Side-chain swaps in a nanobody against a Paracoccus monooxygenase

The target was an antibiotic biosynthesis monooxygenase from Paracoccus, possibly a single domain of it. The site comprised a helix, a neighbouring strand and the loop between them. The binder was a 124-residue nanobody. All structures and binding effects here were computed by a prediction model, and none was measured.

Target sequence: MLPSFMLQGIPVSRDTGMPITVFRSRVHEETRQAYVETGKKMAEIGSRMPGFVLIKTFRADDGEQVTIVEFTSDEHQQAWANHPEHLEARKHGRETWFDEYDISVCEVIRRDKKP

Starting binder: QVQLQESGGGLVQPGGSLRLSCAASGRTPNYYYEGWFRQAPGKGREFVASIKLDDGSTDYTDSVKGRFTISRDNAKNTMYLQMNNLKPEDTATYYCARIDVNDGDTQFGFRPHWGQGTQVTVSS

Predicted structure:
């Protein structure tokens, strides 16, 4: 029994096969404040869901944004993706906030971490 | 780095009460949430309660509403969970967490920091 468990309730061992979502986008600037406010609300909801590891958004100098979302399993990631409030926010974003976007749900093939 | 230490767990009969404490030390970020999570053997960790640093607003999972109260003593940098009318299904290891929020011009993110856990056992 080598548990994938229990460093403080988050599975940390055996990161291969775990999902990472990479959300690339460009935000329509007039809508940025609404996007940021809603994004914080969605991240807060996600942070309370099973398997949550992190959500982090970066903005590059050329205006591209990348949001990284990590959950411990595909089941947990799908529960997040399908949360009713998150689904509504995603629909609104596709319709109004984003000039473009590209979402990939990836499987970790190999990982090297410094804690 | 924030360091979190739970205390106050124990064995109690159904209908009883316990008060958990989570003492925090170390660096405090500009903005964070604190909360309690629990994990029963063979089950996933579940959210129990949270309290926001900025306005003190609280949230609870449905199964504990009306029985559990989260609170914070800012002077002591300590969070509490008052658990009343305890039931066997409340048996779990309880973890406190601080969810650091990094909110800057070029990034924002949420990252949990966990305590060591304290056992609560409600036996009939």
């Amino acid at each position: 029994m080598l548990p994938s468990f229990m460093l403080q309730g988050i599975p940390v061992s055996r990161d291969t096969g775990m999902p990472i979502t990479v959300f690339r986008s460009r935000v329509h600037e007039e809508t940025r404040q609404a996007y940021v406010e809603t994004g914080k609300k969605m991240a807060e909801i996600g942070s309370r869901m099973p398997g949550f590891v992190l959500i982090k958004t970066f903005r590059a100098d050329d205006g591209e944004q990348v949001t990284i979302v990590e959950f411990t399993s595909d089941e947990h990631q799908q529960a997040w993706a399908n949360h009713p409030e998150h689904l509504e926010a995603r629909k609104h974003g596709r319709e109004t906030w984003f000039d473009e976007y590209d979402i990939s749900v990836c499987e970790v093939i190999r990982r090297d971490k410094k804690p | 780095q924030v360091q979190l230490q739970e205390s106050g767990g124990g064995l109690v009969q159904p209908g009883g009460s316990l008060r958990l404490s989570c003492a925090a030390s170390g660096r405090t970020p500009n903005y964070y949430y604190e909360g309690w999570f629990r994990q029963a053997p063979g089950k996933g960790r579940e959210f129990v309660a949270s309290i926001k640093l900025d306005d003190g607003s609280t949230d609870y999972t449905d199964s504990v509403k009306g029985r559990f109260t989260i609170s914070r003593d800012n002077a002591k940098n300590t969070m509490y969970l008052q658990m009343n009318n305890l039931k066997p299904e409340d048996t779990a290891t309880y973890y406190c967490a601080r969810i650091d929020v990094n909110d800057g011009d070029t990034q924002f993110g949420f990252r949990p920091h966990w305590g060591q856990g304290t056992q609560v056992t409600v036996s009939s």

Numbering runs sequentially along each chain, without an antibody scheme. The target helix presented K40, A43, E44, S47 and R48, the loop P50 and F52, and the strand V53 through R59. Binder CDR3 lay along the strand, making backbone hydrogen bonds from F108 to target T57 and from F110 to target I55. Binder K52, D59 and D103 formed salt bridges with target E44, R48 and K40, respectively. Each step altered the current lead, initially the starting binder.

Step 1 was F110Y+R111G in CDR3. F110 had packed against target A43, E44 and S47, while R111 only grazed target L54. The variant was predicted to bind far less tightly than the current lead. No reliable pose emerged. The added hydroxyl may have fitted poorly, or glycine may have loosened the loop.

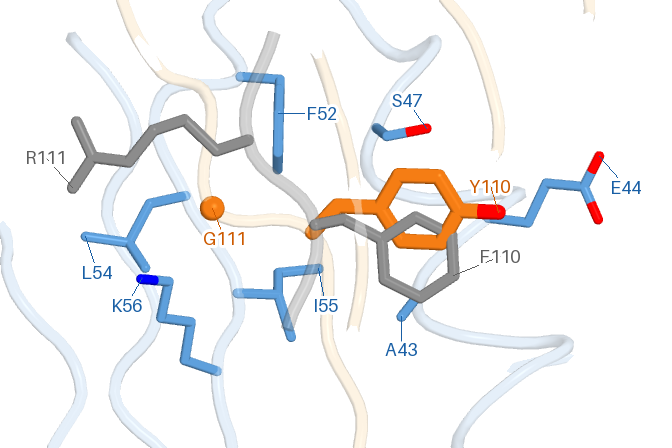
F110Y+R111G near target A43, E44, S47 and L54, with old side chains gray, new ones orange and target residues blue. In every panel, a dashed line is a polar contact in that particular model; the text follows the consensus of the predictions, so the two can differ.

Step 2 was D59E+G109P. D59 in CDR2 had paired with target R48, and G109 in CDR3 had brushed target I55 and K56. Per the model, the pair probably lowered affinity. The binder could not be placed with confidence. Proline lacks a backbone NH and may have disrupted strand pairing, though the longer acid could also have contributed.

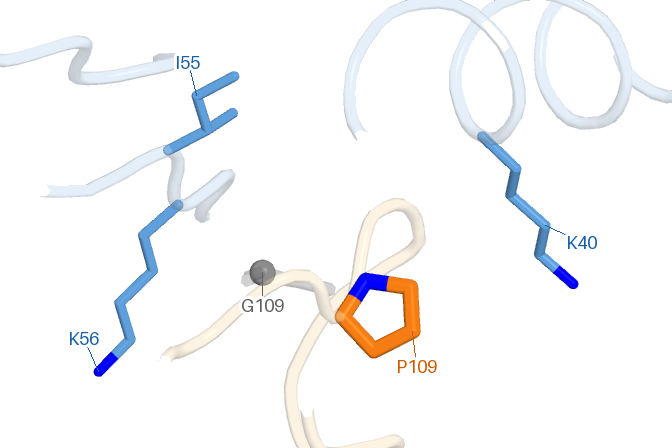
G109P near target K40, I55 and K56.

Step 3 was Y33P+I99V. Y33 in CDR1 had rested on target E44, and I99 in CDR3 had no stable target contact. Predicted binding fell sharply, and the pose was uncertain. Proline may have distorted CDR1 as well as removing the ring, but the swaps were not separated.

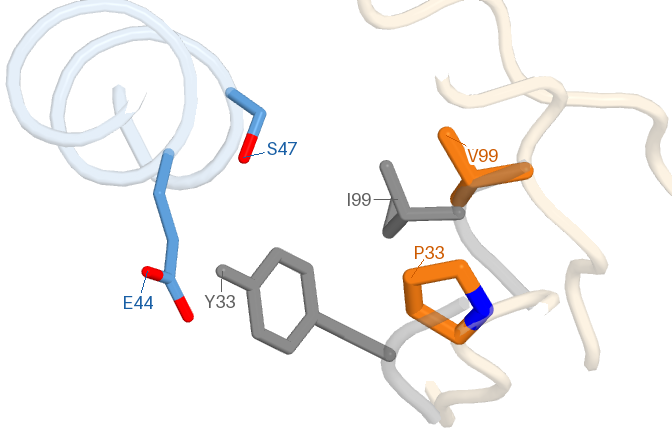
Y33P+I99V near target E44 and S47.

Step 4 was F110W+R111G, again replacing the ring against the target helix and the arginine beside target L54. The model flagged a large affinity loss and gave no dependable pose. Tryptophan may have been too bulky, although R111G, shared with step 1, could explain both results.

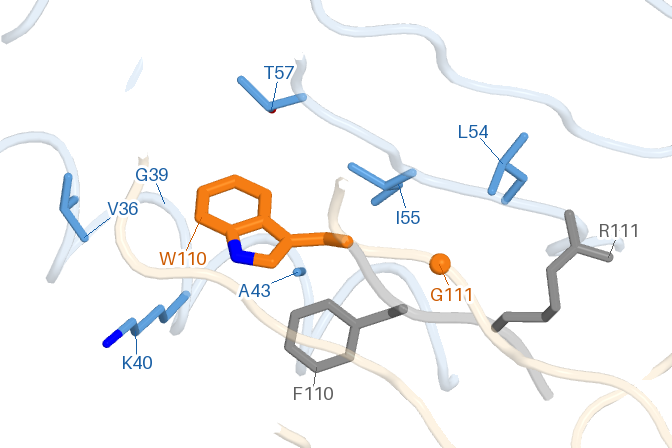
F110W+R111G near target K40, A43, L54 and I55.

Step 5 was Q107S+G109L. These CDR3 residues had only skimmed the strand, Q107 at target K56 through F58 and G109 at target I55 and K56. The binder bearing them was predicted to engage the target more tightly, and became the current lead. S107 packed against target F58 and L109 against target K56, while binder T106 gained packing on target R59 and a backbone hydrogen bond to target Q65. Leucine plausibly covered the lysine's hydrocarbon stem, with the small serine letting the loop settle closer.

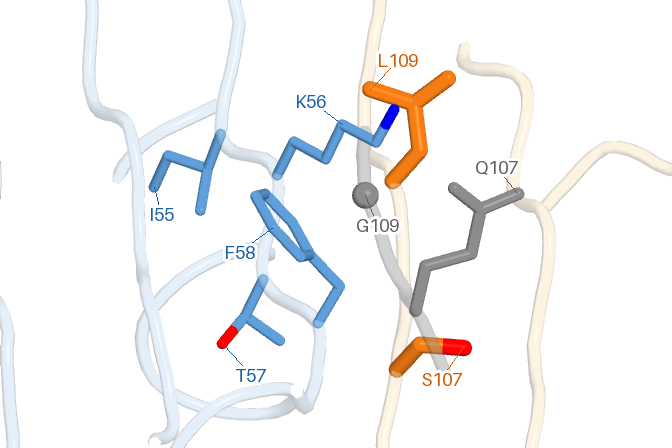
Q107S+G109L near target I55, K56, T57 and F58.

Step 6 was D103N+F108N. D103 had no persistent contact in this lead, whereas F108 nestled among target V36, G39, K40, A43 and T57. The variant was expected to bind less tightly. N103 stayed unengaged, and N108 kept only the backbone bond to target T57. Lost nonpolar packing likely outweighed new binder contacts with target R48 and R59.

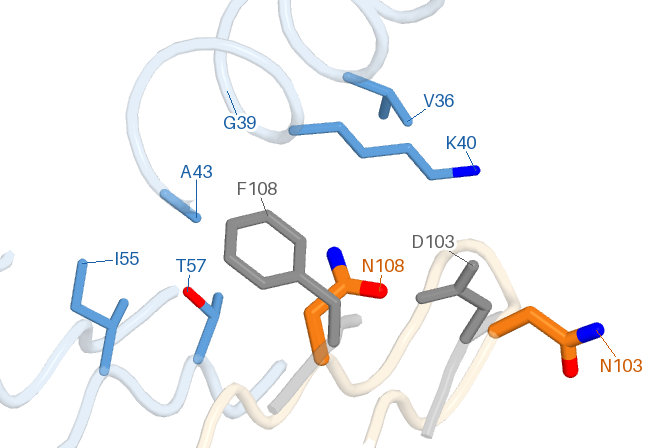
D103N+F108N near target V36, G39, K40, A43 and T57.

Step 7 was Y33G+L109F. Y33 by then hydrogen-bonded to target S47, and L109 lay on target K56. Per the model, affinity probably dropped steeply. With no trustworthy pose, either the cavity left by tyrosine or crowding from phenylalanine remained a possible cause.

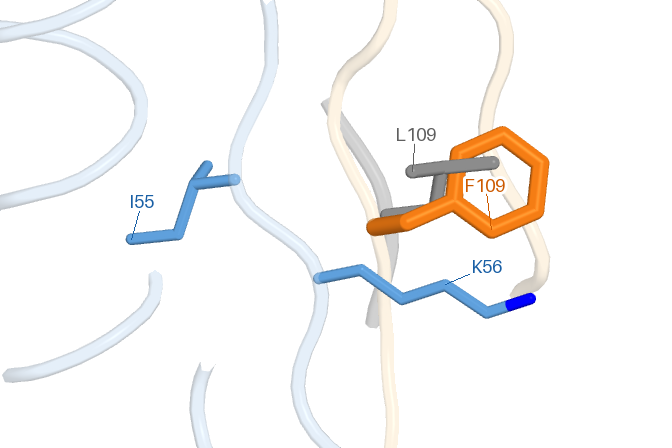
L109F near target I55 and K56.

Step 8 was Y33R+R111S, replacing the partner of target S47 and a residue at the fringe of target V53 and L54. Computed binding was far below the current lead's, with no settled pose. Arginine may have been repelled by target R48, though all three replacements of Y33 had fared badly, suggesting a need for the tyrosine itself.

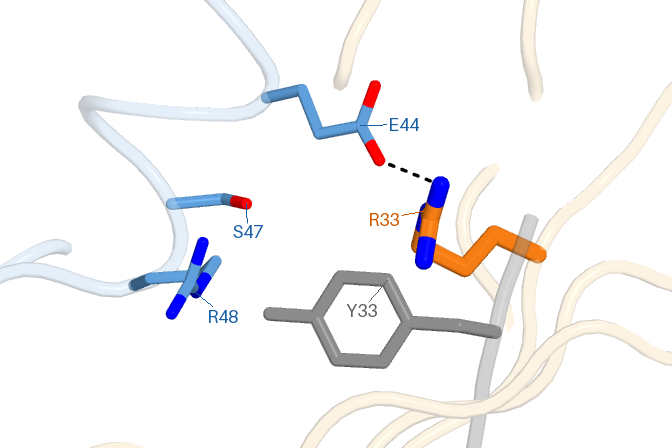
Y33R near target E44, S47 and R48.

Step 9 was T106S+P112Y in CDR3. T106 had touched target R32, R59 and Q65, and P112 had sat on target F52. The model flagged a loss of affinity. S106 no longer reached target R32, while Y112 kept target F52 and added packing and a hydrogen bond at target S47. Binder D103 also regained its salt bridge. The contacts did not readily explain the decline, though proline's rigidity may have mattered.

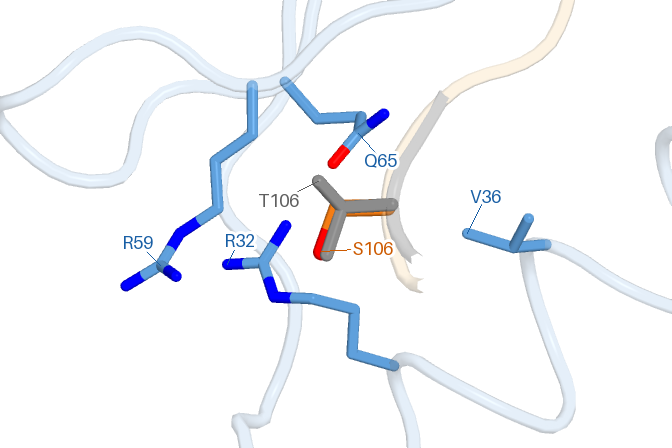
T106S near target R32, V36, R59 and Q65.

Step 10 was Y32L+F110Y. Y32 in CDR1 had packed against and hydrogen-bonded to target E44, and F110 had touched target A43, E44 and F52. This binder was predicted to engage the target less tightly. L32 kept only the packing, and Y110 shifted to target K40, A43 and I55. Either the missing hydrogen bond or a hydroxyl in a largely nonpolar spot could have been responsible.

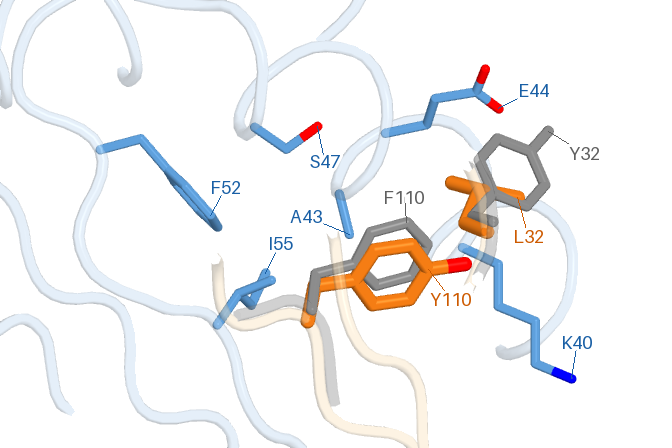
Y32L+F110Y near target K40, A43, E44, F52 and I55.

Step 11 was F108D+F110Y, replacing both CDR3 rings that lay against the target helix around A43. The variant was expected to bind more weakly than the current lead. Both backbone bonds survived and D108 formed a salt bridge with target R59, but D108 lost the ring's packing and Y110 packed only against target A43. The new charge pair apparently could not repay the lost burial.

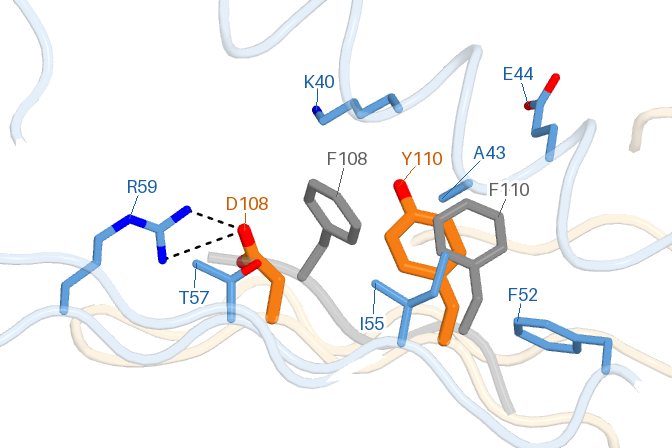
F108D+F110Y near target K40, A43, I55, T57 and R59.

Step 12 was T106D+F108Y. T106 had lain against target R32 and R59, and F108 between the helix and target T57. Per the model, the pair probably boosted affinity, and it was carried forward. D106 formed salt bridges with both arginines. Y108 kept most of the packing and hydrogen-bonded to the backbone of target G39, and binder D103 paired again with target K40. An acid likely suited this basic patch, while tyrosine preserved the ring.

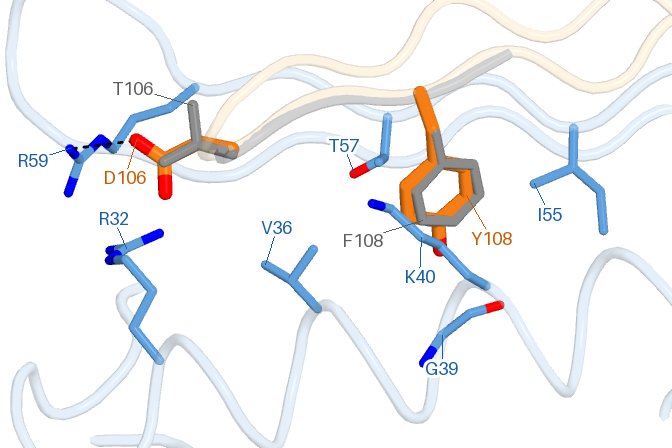
T106D+F108Y near target R32, G39, K40, T57 and R59.

Step 13 was Y32R+S107V. Y32 now made only glancing contact with target E44, and S107 leaned on target F58. Predicted binding went down. V107 added packing on target T57, but binder R32 came close to target K40, and binder D106 lost its bridge to target R32. Repulsion between like charges was a plausible cause.

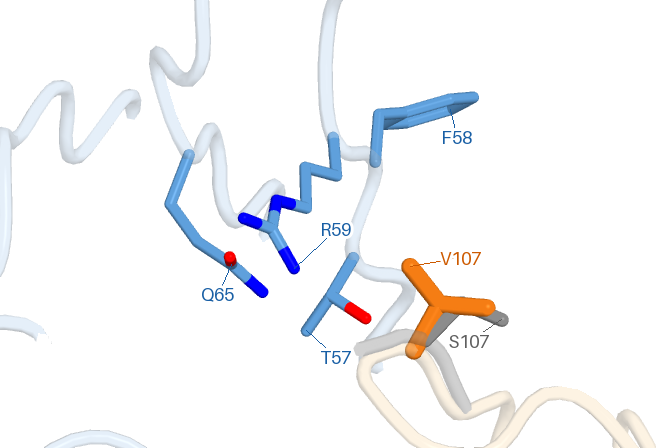
S107V near target T57, F58, R59 and Q65.

Step 14 was Y32L+F110L. Y32 had scarcely reached target E44, while F110 had contacted target A43, E44 and F52. The model flagged an affinity gain, and this became the current lead. L32 packed on target E44, and L110 on target A43 and I55 with its backbone bond intact. Binder D106 traded its links to target R32 and Q65 for a backbone bond with target R59. The contrast with step 10 suggested that leucine fitted position 110 better than tyrosine, although the lead had changed in between.

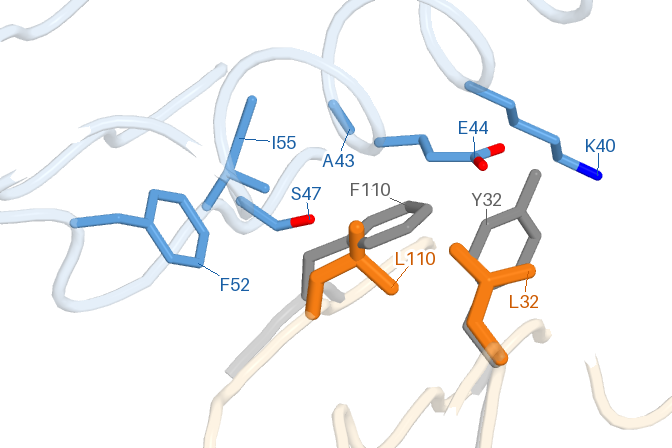
Y32L+F110L near target A43, E44, F52 and I55.

Step 15 was P29I+D105G, in CDR1 and CDR3, where neither residue had a lasting target contact. The resulting binder was predicted to hold about as tightly as the current lead, which was retained. The new residues also stayed clear of the target, probably explaining the flat result.

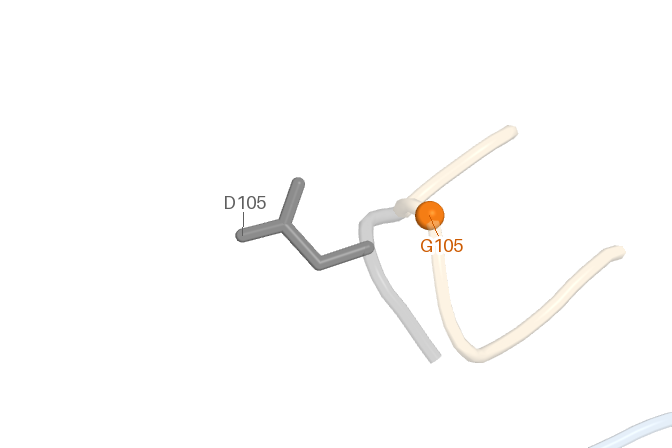
D105G, with no target residue near enough to draw.

Step 16 was L32K+D103H. L32 had packed on target E44, and D103 had paired with target K40. The variant was predicted to bind far less tightly. K32 formed a salt bridge with target E44, but H103 merely rested on target K40, and binder F37 and L110 lost packing on target R48 and I55. Removing an acid and adding a base near target K40 may have outweighed the new bridge.

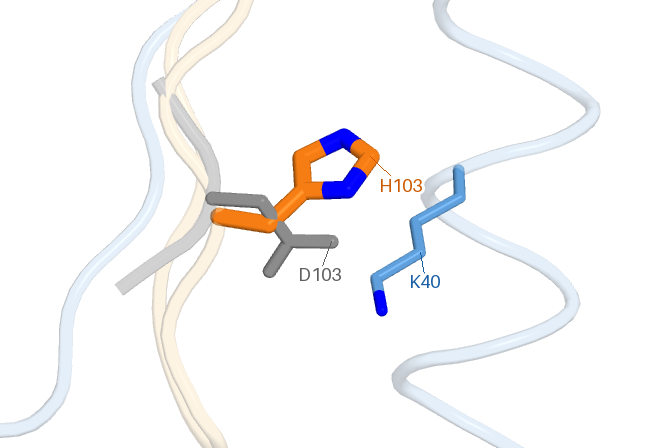
D103H beside target K40.

The best design came from step 14 and carried Y32L+T106D+Q107S+F108Y+G109L+F110L. It had a confidently modelled interface and was predicted to bind far better than the start.

Final binder: QVQLQESGGGLVQPGGSLRLSCAASGRTPNYLYEGWFRQAPGKGREFVASIKLDDGSTDYTDSVKGRFTISRDNAKNTMYLQMNNLKPEDTATYYCARIDVNDGDDSYLLRPHWGQGTQVTVSS

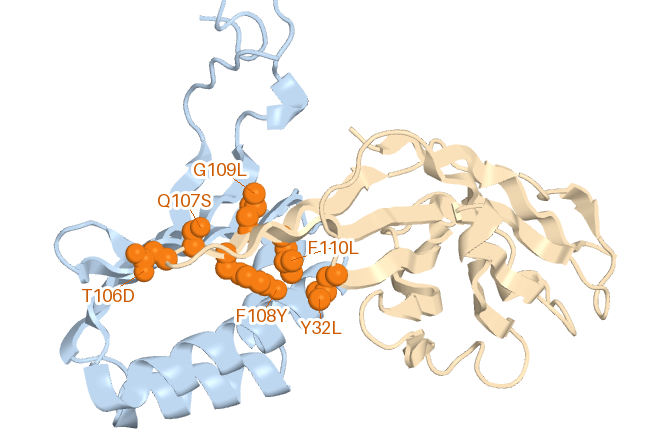
The final complex, with the target pale blue, the binder pale orange and side chains differing from the start as orange spheres.

Since every swap came in a pair, individual preferences remain inferences. The predictions favored a CDR3 whose backbone paired with target I55, T57 and R59 through binder positions 110, 108 and 106. Along it they favored an acid at 106 for target R59, serine at 107 on target F58, an aromatic ring at 108 against target K40, leucine at 109 on target K56, and leucine at 110 between target A43 and I55. Around the helix, they favored binder L32 and K52 at target E44, Y33 at target S47, F37, F47 and D59 at target R48, and D103 at target K40, with binder P112 on target F52 in the loop. They disfavored designs with a positive charge at binder position 32, small polar residues at 108, proline or phenylalanine at 109, tyrosine or tryptophan at 110, or any tested replacement of Y33 or R111, despite that arginine's slight contact with the target.